# A nanobody interface with YedW

The target is the putative transcriptional regulatory protein YedW from Alteromonadales: MPNSFAFQHTTLEFKILVVEDDNLLNEQMSELLTAQGYAVTSCFDGDDALHLAVTQSFNLILLDVMLPGKDGLTMLNILRSCNNTPVIIVSAKHAEEERIKGLSAGADDYLAKPFNSQELLLRVDSVLRRAFKQDGKAPYVTNIEGLEVDSLHQQVSLHGAVVSFTPIEFGLLHILIKNQGQILLKPFLYQVVLNKRFSQYDRSLDMHMSRIRKKLNNAGWDGTRLQTVHGKGYCIK

The starting nanobody is: QLQLVESGGGLVQAGGSMRLSCAASRNIEYIEMGWHRQAPGKQRELVAKISFVIINYADSVKGRFTISRDNTKNTVYLQMNSLKVEDTAVYYCAARRYSSPPLYWGQGTQVTVSS

This is the structural model for those sequences.
Amino acid sequence: MPNSFAFQHTTLEFKILVVEDDNLLNEQMSELLTAQGYAVTSCFDGDDALHLAVTQSFNLILLDVMLPGKDGLTMLNILRSCNNTPVIIVSAKHAEEERIKGLSAGADDYLAKPFNSQELLLRVDSVLRRAFKQDGKAPYVTNIEGLEVDSLHQQVSLHGAVVSFTPIEFGLLHILIKNQGQILLKPFLYQVVLNKRFSQYDRSLDMHMSRIRKKLNNAGWDGTRLQTVHGKGYCIK
Amino acid sequence: QLQLVESGGGLVQAGGSMRLSCAASRNIEYIEMGWHRQAPGKQRELVAKISFVIINYADSVKGRFTISRDNTKNTVYLQMNSLKVEDTAVYYCAARRYSSPPLYWGQGTQVTVSS
């Protein structure tokens, strides 16, 4: 009976998003990480990856810089407007400029191709240890007048009482608060949070914002601070 | 590498309107574009910016100025309404590809608001 005594306590299962358009490489990376006990989600497209990263909770994103269409550096820049999930960029060995740009844009480490399995696992473990070690801070919690938005657990609470939000509602609220005082554009919110193109006939964003306002008001937080900017988008003041 | 060409400046009476344009040499969809201004004897200040994600305005121009863009023409616009004498400045188009410097700058266009 191998591993019958592997763990005496609940093992923290880290969730990793692998963003790589090469199917074989993505499968190889995902299998290696799964074998180490990580919960892995594979993604082959930057737009899908952004949607997943803002509507689901991940502890780490492995992001290939060389994605077709919207490249990984552009994706990282957009992602950093949304959250601070740790990112390892994956780049070609001779792409020093791309690695420097990625670290400047907010990546936590890089992984040069070609790499062996040991290097992948060591860098992943290193980033996760740094990001989730206990140091008395709550870097994934934002508080605004008693409203706590916890991006690690995708939880919203007001004065300690949980307010139930869907993944899309959480994604919208979190991005709004992260960008407090700035107008967030409808095309961006549709593409990143709702994972679809903006259309003037689509009312789904307005419906989600209305539901968020109602939930905030019902919990005792002033939902009128979430303002519609006609013809442009939304802002939380 | 990224070239920015401003147009539309000139002389206008207080209370009037003016529209500035900035044509970029490349696709601007995922580039942060903005307008800055520098009045005589003052430091250059942000007026408005637009990216894929956000629009932001300086407090002094909120409600009077509108930034917009046309990605098919790679052009950013600044519509300036209810102009005041204190809006007199050289207006510069700026672009930033990532969060770090440098900003790319146009050569500027003079806006003069007379009373």
């Amino acid at each position: 009976m191998p591993n019958s005594f592997a763990f005496q306590h609940t093992t923290l299962e880290f969730k990793i998003l692998v963003v790589e358009d090469d199917n074989l490489l993505n499968e190889q990376m995902s299998e290696l990480l799964t074998a180490q006990g990580y919960a892995v989600t594979s993604c082959f497209d930057g737009d899908d990856a952004l949607h997943l990263a803002v509507t689901q909770s991940f502890n780490l994103i492995l992001l290939d810089v060389m994605l077709p269409g919207k490249d990984g550096l552009t994706m990282l820049n957009i992602l950093r407007s949304c959250n601070n999930t740790p990112v390892i960029i994956v780049s070609a060995k001779h792409a020093e400029e791309e690695r420097i740009k990625g670290l400047s844009a907010g990546a936590d480490d890089y992984l040069a191709k070609p790499f062996n399995s040991q290097e992948l696992l060591l860098r992943v473990d290193s980033v996760l240890r740094r990001a989730f070690k206990q140091d008395g801070k709550a870097p994934y919690v934002t508080n605004i007048e008693g409203l706590e938005v916890d991006s690690l657990h995708q939880q919203v609470s007001l004065h300690g009482a949980v307010v139930s939000f869907t993944p899309i509602e959480f994604g919208l609220l979190h991005i709004l608060i992260k960008n407090q005082g700035q107008i967030l554009l409808k095309p961006f919110l549709y593409q990143v949070v709702l994972n679809k193109r903006f259309s003037q006939y689509d009312r789904s964003l307005d419906m989600h914002m209305s539901r968020i306002r109602k939930k905030l008001n019902n919990a005792g937080w002033d939902g009128t601070r979430l303002q519609t900017v006609h013809g442009k988008g939304y802002c939380i003041k | 590498q990224l070239q920015l060409v401003e147009s539309g400046g000139g002389l206008v009476q207080a209370g009037g309107s003016m529209r500035l344009s900035c044509a970029a040499s490349r696709n601007i969809e995922y580039i942060e574009m903005g307008w800055h201004r520098q009045a005589p004897g003052k430091q250059r200040e942000l007026v408005a910016k637009i990216s894929f994600v956000i629009i932001n305005y300086a407090d002094s121009v909120k409600g009077r100025f509108t930034i917009s863009r046309d990605n098919t023409k790679n052009t950013v616009y600044l519509q300036m309404n209810s102009l005041k004498v204190e809006d007199t400045a050289v207006y510069y188009c700026a672009a930033r590809r990532y969060s770090s410097p440098p900003l790319y700058w146009g050569q500027g266009t003079q806006v003069t608001v007379s009373s």

Numbering runs sequentially along each chain, without an antibody scheme. Every structure here is predicted, and every effect on binding is computed from those models, not measured.

The site joins two stretches of the target. The binder's CDR2 pairs with a target strand, Val53 and Ile55 making backbone hydrogen bonds to target Leu185 and Ile183, while binder Phe52 lies against nearby helices. From CDR1, Tyr30 rests on target Lys70, Thr74 and Ile78, and from CDR3, Tyr98 meets target Leu73 and Lys101. Each round edits the incumbent, the best design so far, and is compared with it.

## The CDR2 strand

What does I50T do, given that Ile50 has no lasting contact with the target? Predicted affinity is about unchanged, and the incumbent stays. The smaller, polar threonine only grazes target Leu185, so probably little is at stake here.

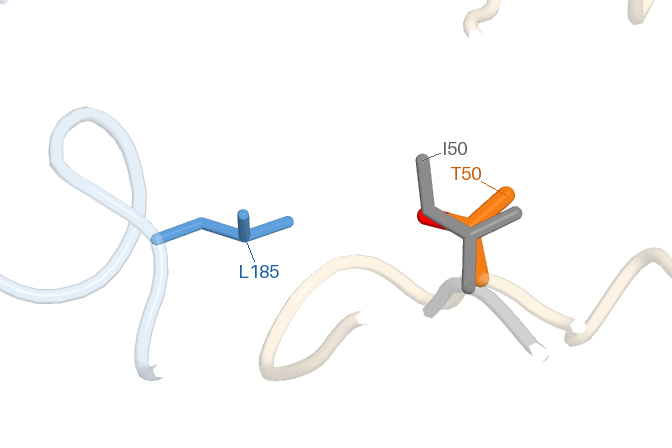
I50T beside target Leu185, with the old side chain gray, the new one orange and the target blue. The close-ups each come from a single predicted structure, whose polar contacts are dashed; the text goes by what most predictions agree on, which may be fewer bonds.

Phe52 lies against target Ile78, Phe188 and Gln191, so how does F52I fare? It is expected to be a far weaker binder and is dropped. The model no longer places the nanobody reliably. Isoleucine is hydrophobic too, but may lack the broad, flat face this surface needs.

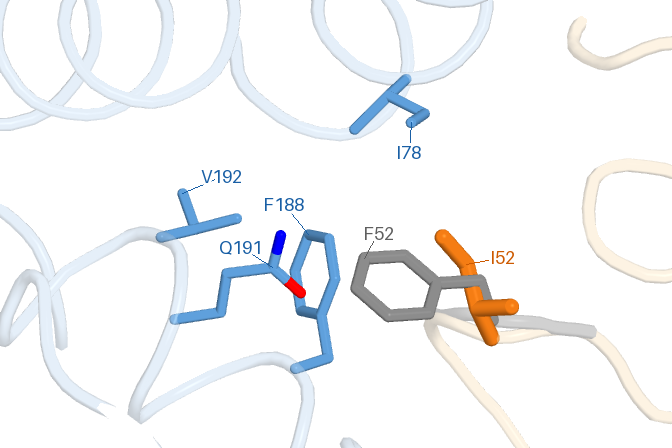
F52I with target Ile78, Phe188, Gln191 and Val192.

What happens when I54A trims a side chain that leans on target Gln182? Predicted affinity increases greatly, and this design becomes the incumbent. Alanine lightly brushes target Gln182, Ile183, Leu184 and Leu185. Since it sits between the binder's two strand-pairing residues, less bulk plausibly lets the backbones settle together.

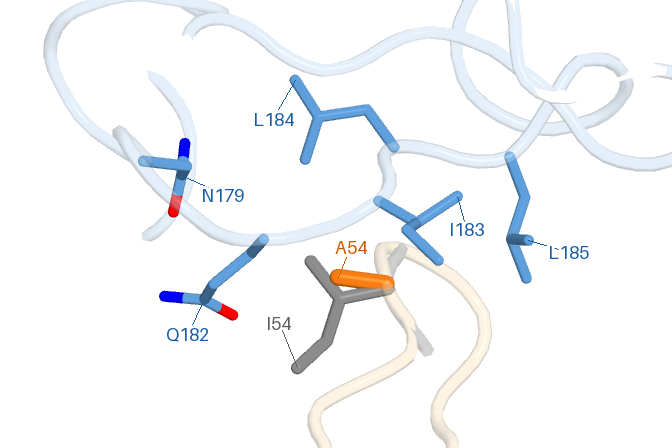
I54A with target Asn179 and Gln182 through Leu185.

How does leucine, in F52L, compare with the ring that touches target Ile78, Phe188 and Gln191? By the model, this variant is much less likely to bind, and it is set aside. Again no dependable binding arrangement emerges. Two differently branched aliphatic residues behave alike, suggesting that hydrophobicity alone is insufficient.

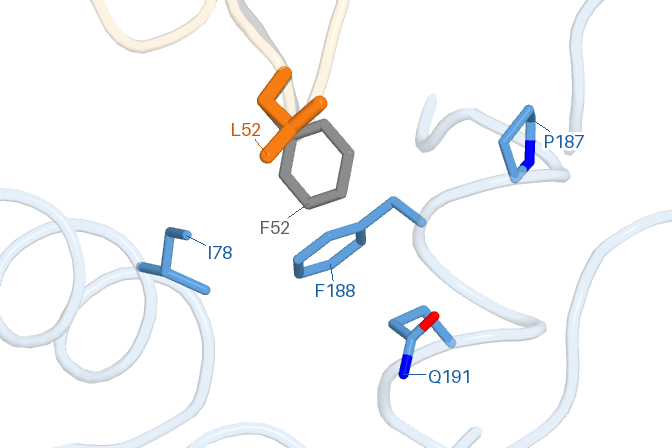
F52L with target Ile78, Pro187, Phe188 and Gln191.

And what of F52Y, which adds a hydroxyl to the same ring on the same patch? The edit is predicted to stabilize the complex and is carried forward. Tyr52 keeps target Ile78 and Phe188 but loses Gln191, while binder Ile55 gains packing against target Ile183. The ring probably preserves the fit, and the gain may come from snugger seating along the strand.

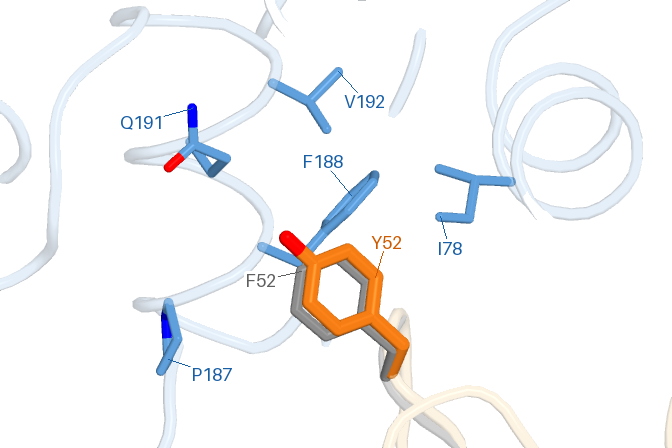
F52Y among target Ile78, Pro187, Phe188, Gln191 and Val192.

## Side chains facing the helices

In the incumbent, Tyr98 rests on target Leu73 and Ala105, so what follows from Y98V? Predicted affinity decreases, and tyrosine stays. Valine holds no consistent contact, and binder Asn56 also loses its touch on target Gln182. Valine is likely too short to reach this nonpolar patch.

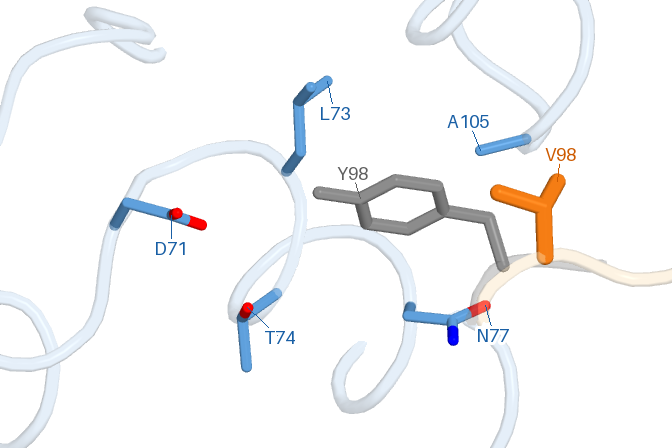
Y98V with target Asp71, Leu73, Thr74, Asn77 and Ala105.

Val53 sits against target Ser81 and Phe188 while its backbone bonds to Leu185; what does V53M bring? It is predicted to destabilize the complex severely and is not kept. Methionine retains those contacts and adds target Asn179 and Leu184, but the nanobody shifts. The added contacts may reflect crowding.

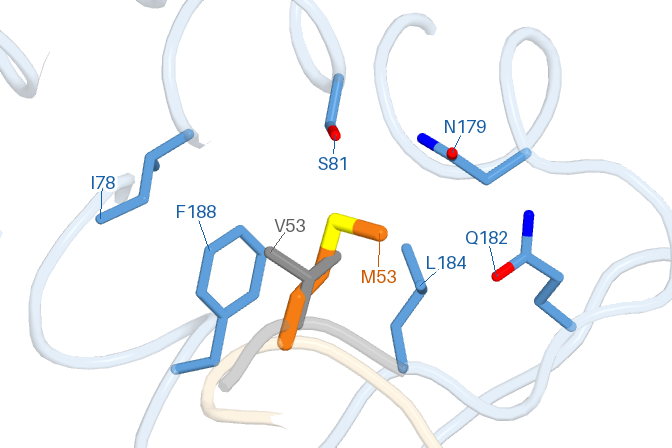
V53M among target Ile78, Ser81, Asn179, Gln182, Leu184 and Phe188.

## CDR3 near target Ser104

Does P101S matter, when binder Pro101 has no regular partner on the target? The variant is expected to be a stronger binder and takes over as incumbent. Serine itself only skims target Ser104, but its neighbors gain contacts: Arg97 hydrogen-bonds to target Thr74, Tyr98 lies against target Ser104, and Ser100 bonds to that serine's backbone. Removing proline's backbone constraint may let the loop settle onto the helices.

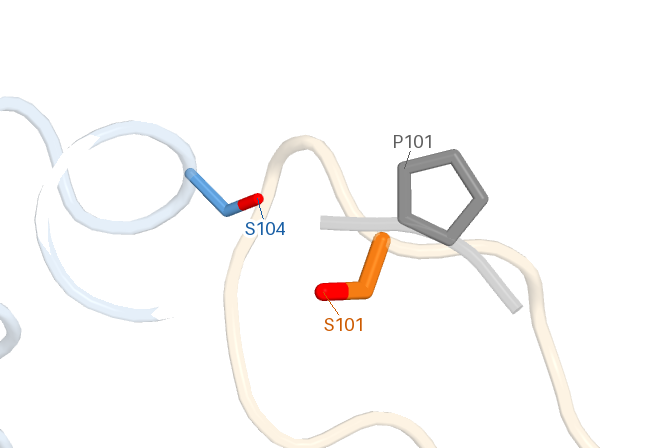
P101S beside target Ser104.

What if S100A removes the hydroxyl that bonds to the backbone of target Ser104? The edit is predicted to be harmless but no help, so the incumbent stands. Alanine nestles against Ser104 and makes a backbone-to-backbone hydrogen bond with it, which probably compensates.

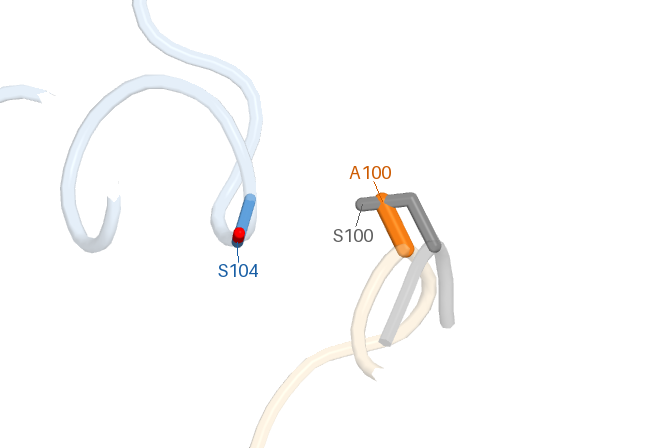
S100A beside target Ser104.

## Along the target strand and around target Thr74

Ile50 still makes no persistent contact, so how does a large ring do there, in I50Y? By the model, binding is about as likely as before, and isoleucine remains. Tyrosine does reach target Leu185. With threonine and tyrosine both neutral, the position appears peripheral.

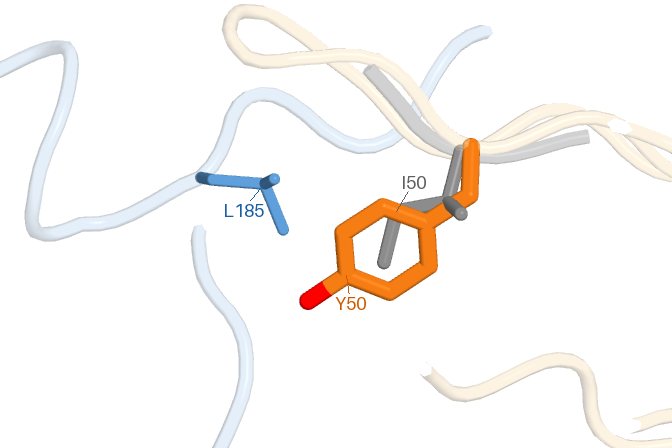
I50Y beside target Leu185.

Arg97 hydrogen-bonds to target Thr74 and, through its backbone, to target Asn77; what does R97Y change? Predicted affinity holds roughly level, and arginine is retained. The Thr74 bond disappears while the Asn77 bond survives, suggesting that the side-chain bond is dispensable.

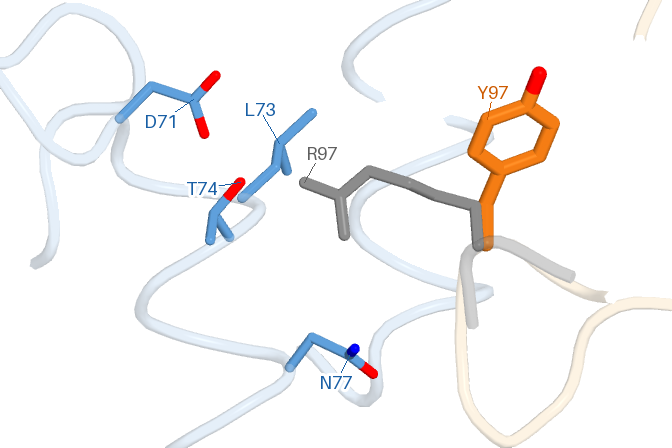
R97Y with target Asp71, Leu73, Thr74 and Asn77.

What does one extra carbon do in V53L, where valine meets target Ser81 and Phe188? This design is expected to be a much weaker binder and is discarded. Leucine keeps valine's contacts and adds target Leu184, but binder Ala54, Ile55 and Tyr98 lose their packing on target Leu184, Ile183 and Lys101, respectively. Even modest bulk seems to lever other residues away.

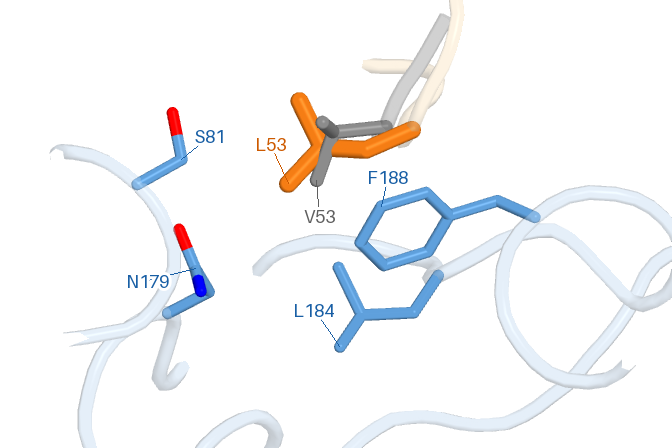
V53L with target Ser81, Asn179, Leu184 and Phe188.

How does V53F fare, putting an aromatic ring in valine's place by target Ser81 and Phe188? It is predicted to be very harmful, so valine stays. The local contacts persist, yet Ala54 parts from target Leu184, Arg97 from target Asn77, and Tyr98 from target Ser104. The cost of fitting the ring apparently spreads as far as CDR3.

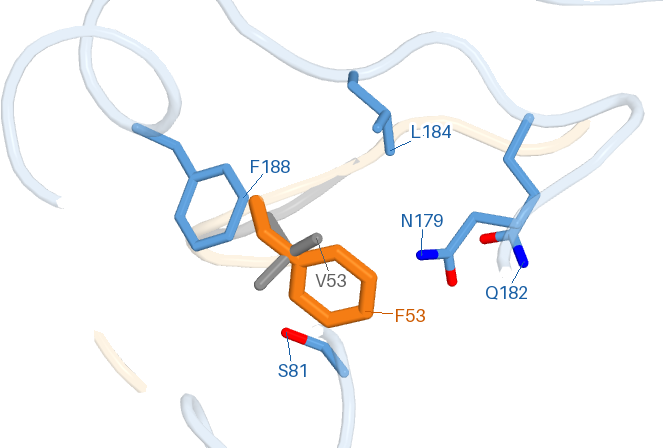
V53F with target Ser81, Asn179, Gln182, Leu184 and Phe188.

With Ser101 now in the binder and Val53 still on target Ser81 and Phe188, what does V53M do this round? Predicted affinity decreases sharply, leaving the incumbent in place. Methionine again reaches target Asn179 and Leu184, and binder Tyr30 gains packing on target Lys70, but the contacts lost with leucine are lost here too. Valine's compact, beta-branched shape, well suited to strands, is probably what fits.

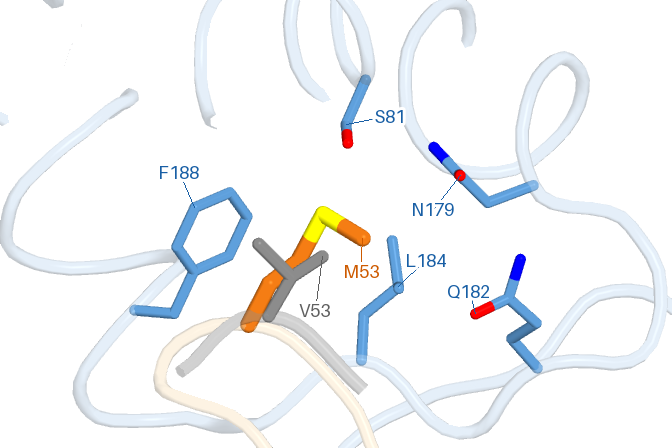
V53M with target Ser81, Asn179, Gln182, Leu184 and Phe188.

Asn56 lies against target Gln182; what happens when N56D keeps its shape but adds a negative charge? The edit is predicted to destabilize the complex greatly and is rejected. Aspartate finds no stable partner, and the nanobody docks differently. The charge or the missing amide donor may be responsible, though the contacts do not explain so large an effect.

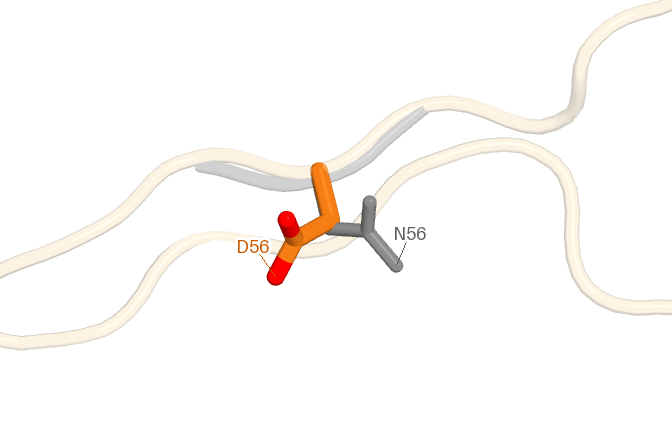
N56D, with the old binder laid onto the new pose and no target residue close enough to draw.

What does R97H make of arginine's bonds to target Thr74 and Asn77? The model finds this variant far less likely to bind, and arginine stays. Both bonds vanish, the nanobody shifts, and histidine merely grazes target Gln191. Ala54 also loses target Leu184, and Tyr98 loses target Ser104. Since tyrosine gives up Thr74 harmlessly, the damage more likely lies in the displacement and the lost Asn77 bond.

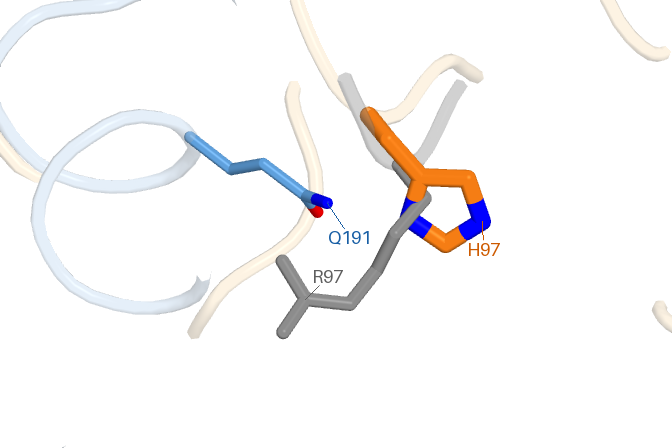
R97H near target Gln191, with the old binder laid onto the new pose.

## The whole interface

The best design carries F52Y, I54A and P101S and is expected to be a far stronger binder than the start, with a confidently modelled interface.

Its sequence is: QLQLVESGGGLVQAGGSMRLSCAASRNIEYIEMGWHRQAPGKQRELVAKISYVAINYADSVKGRFTISRDNTKNTVYLQMNSLKVEDTAVYYCAARRYSSSPLYWGQGTQVTVSS

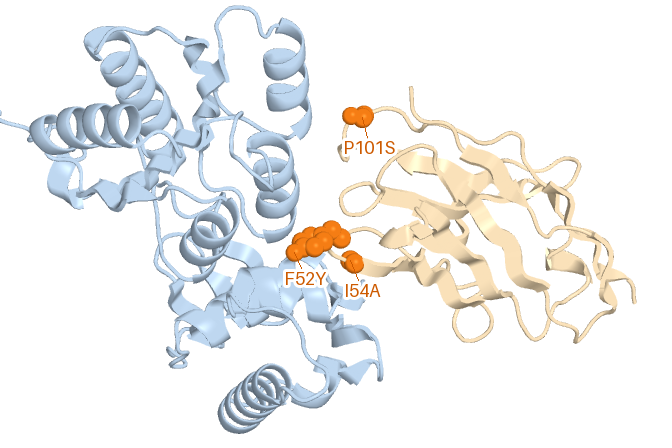
The final complex, with the target pale blue, the binder pale orange and side chains that differ from the start as orange spheres.

What, then, does this target want? The predictions favor a CDR2 that pairs closely with the target strand at Ile183 and Leu185, using compact Val53, small Ala54, hydrophobic Ile55 and neutral Asn56. They favor an aromatic residue at binder position 52, preferably tyrosine, against target Ile78 and Phe188. Binder Tyr30 also meets Ile78, though no round tests it.

In CDR3, they favor Tyr98 spread across target Leu73, Asn77, Lys101, Ser104 and Ala105, serine over proline at binder position 101, and arginine or tyrosine at 97, both of which keep the backbone bond to target Asn77. Binder positions 50 and 100 tolerate the changes tried. The predictions argue against aliphatic replacements at 52 or 98, side chains larger than valine at 53, isoleucine's bulk at 54, aspartate at 56 and histidine at 97.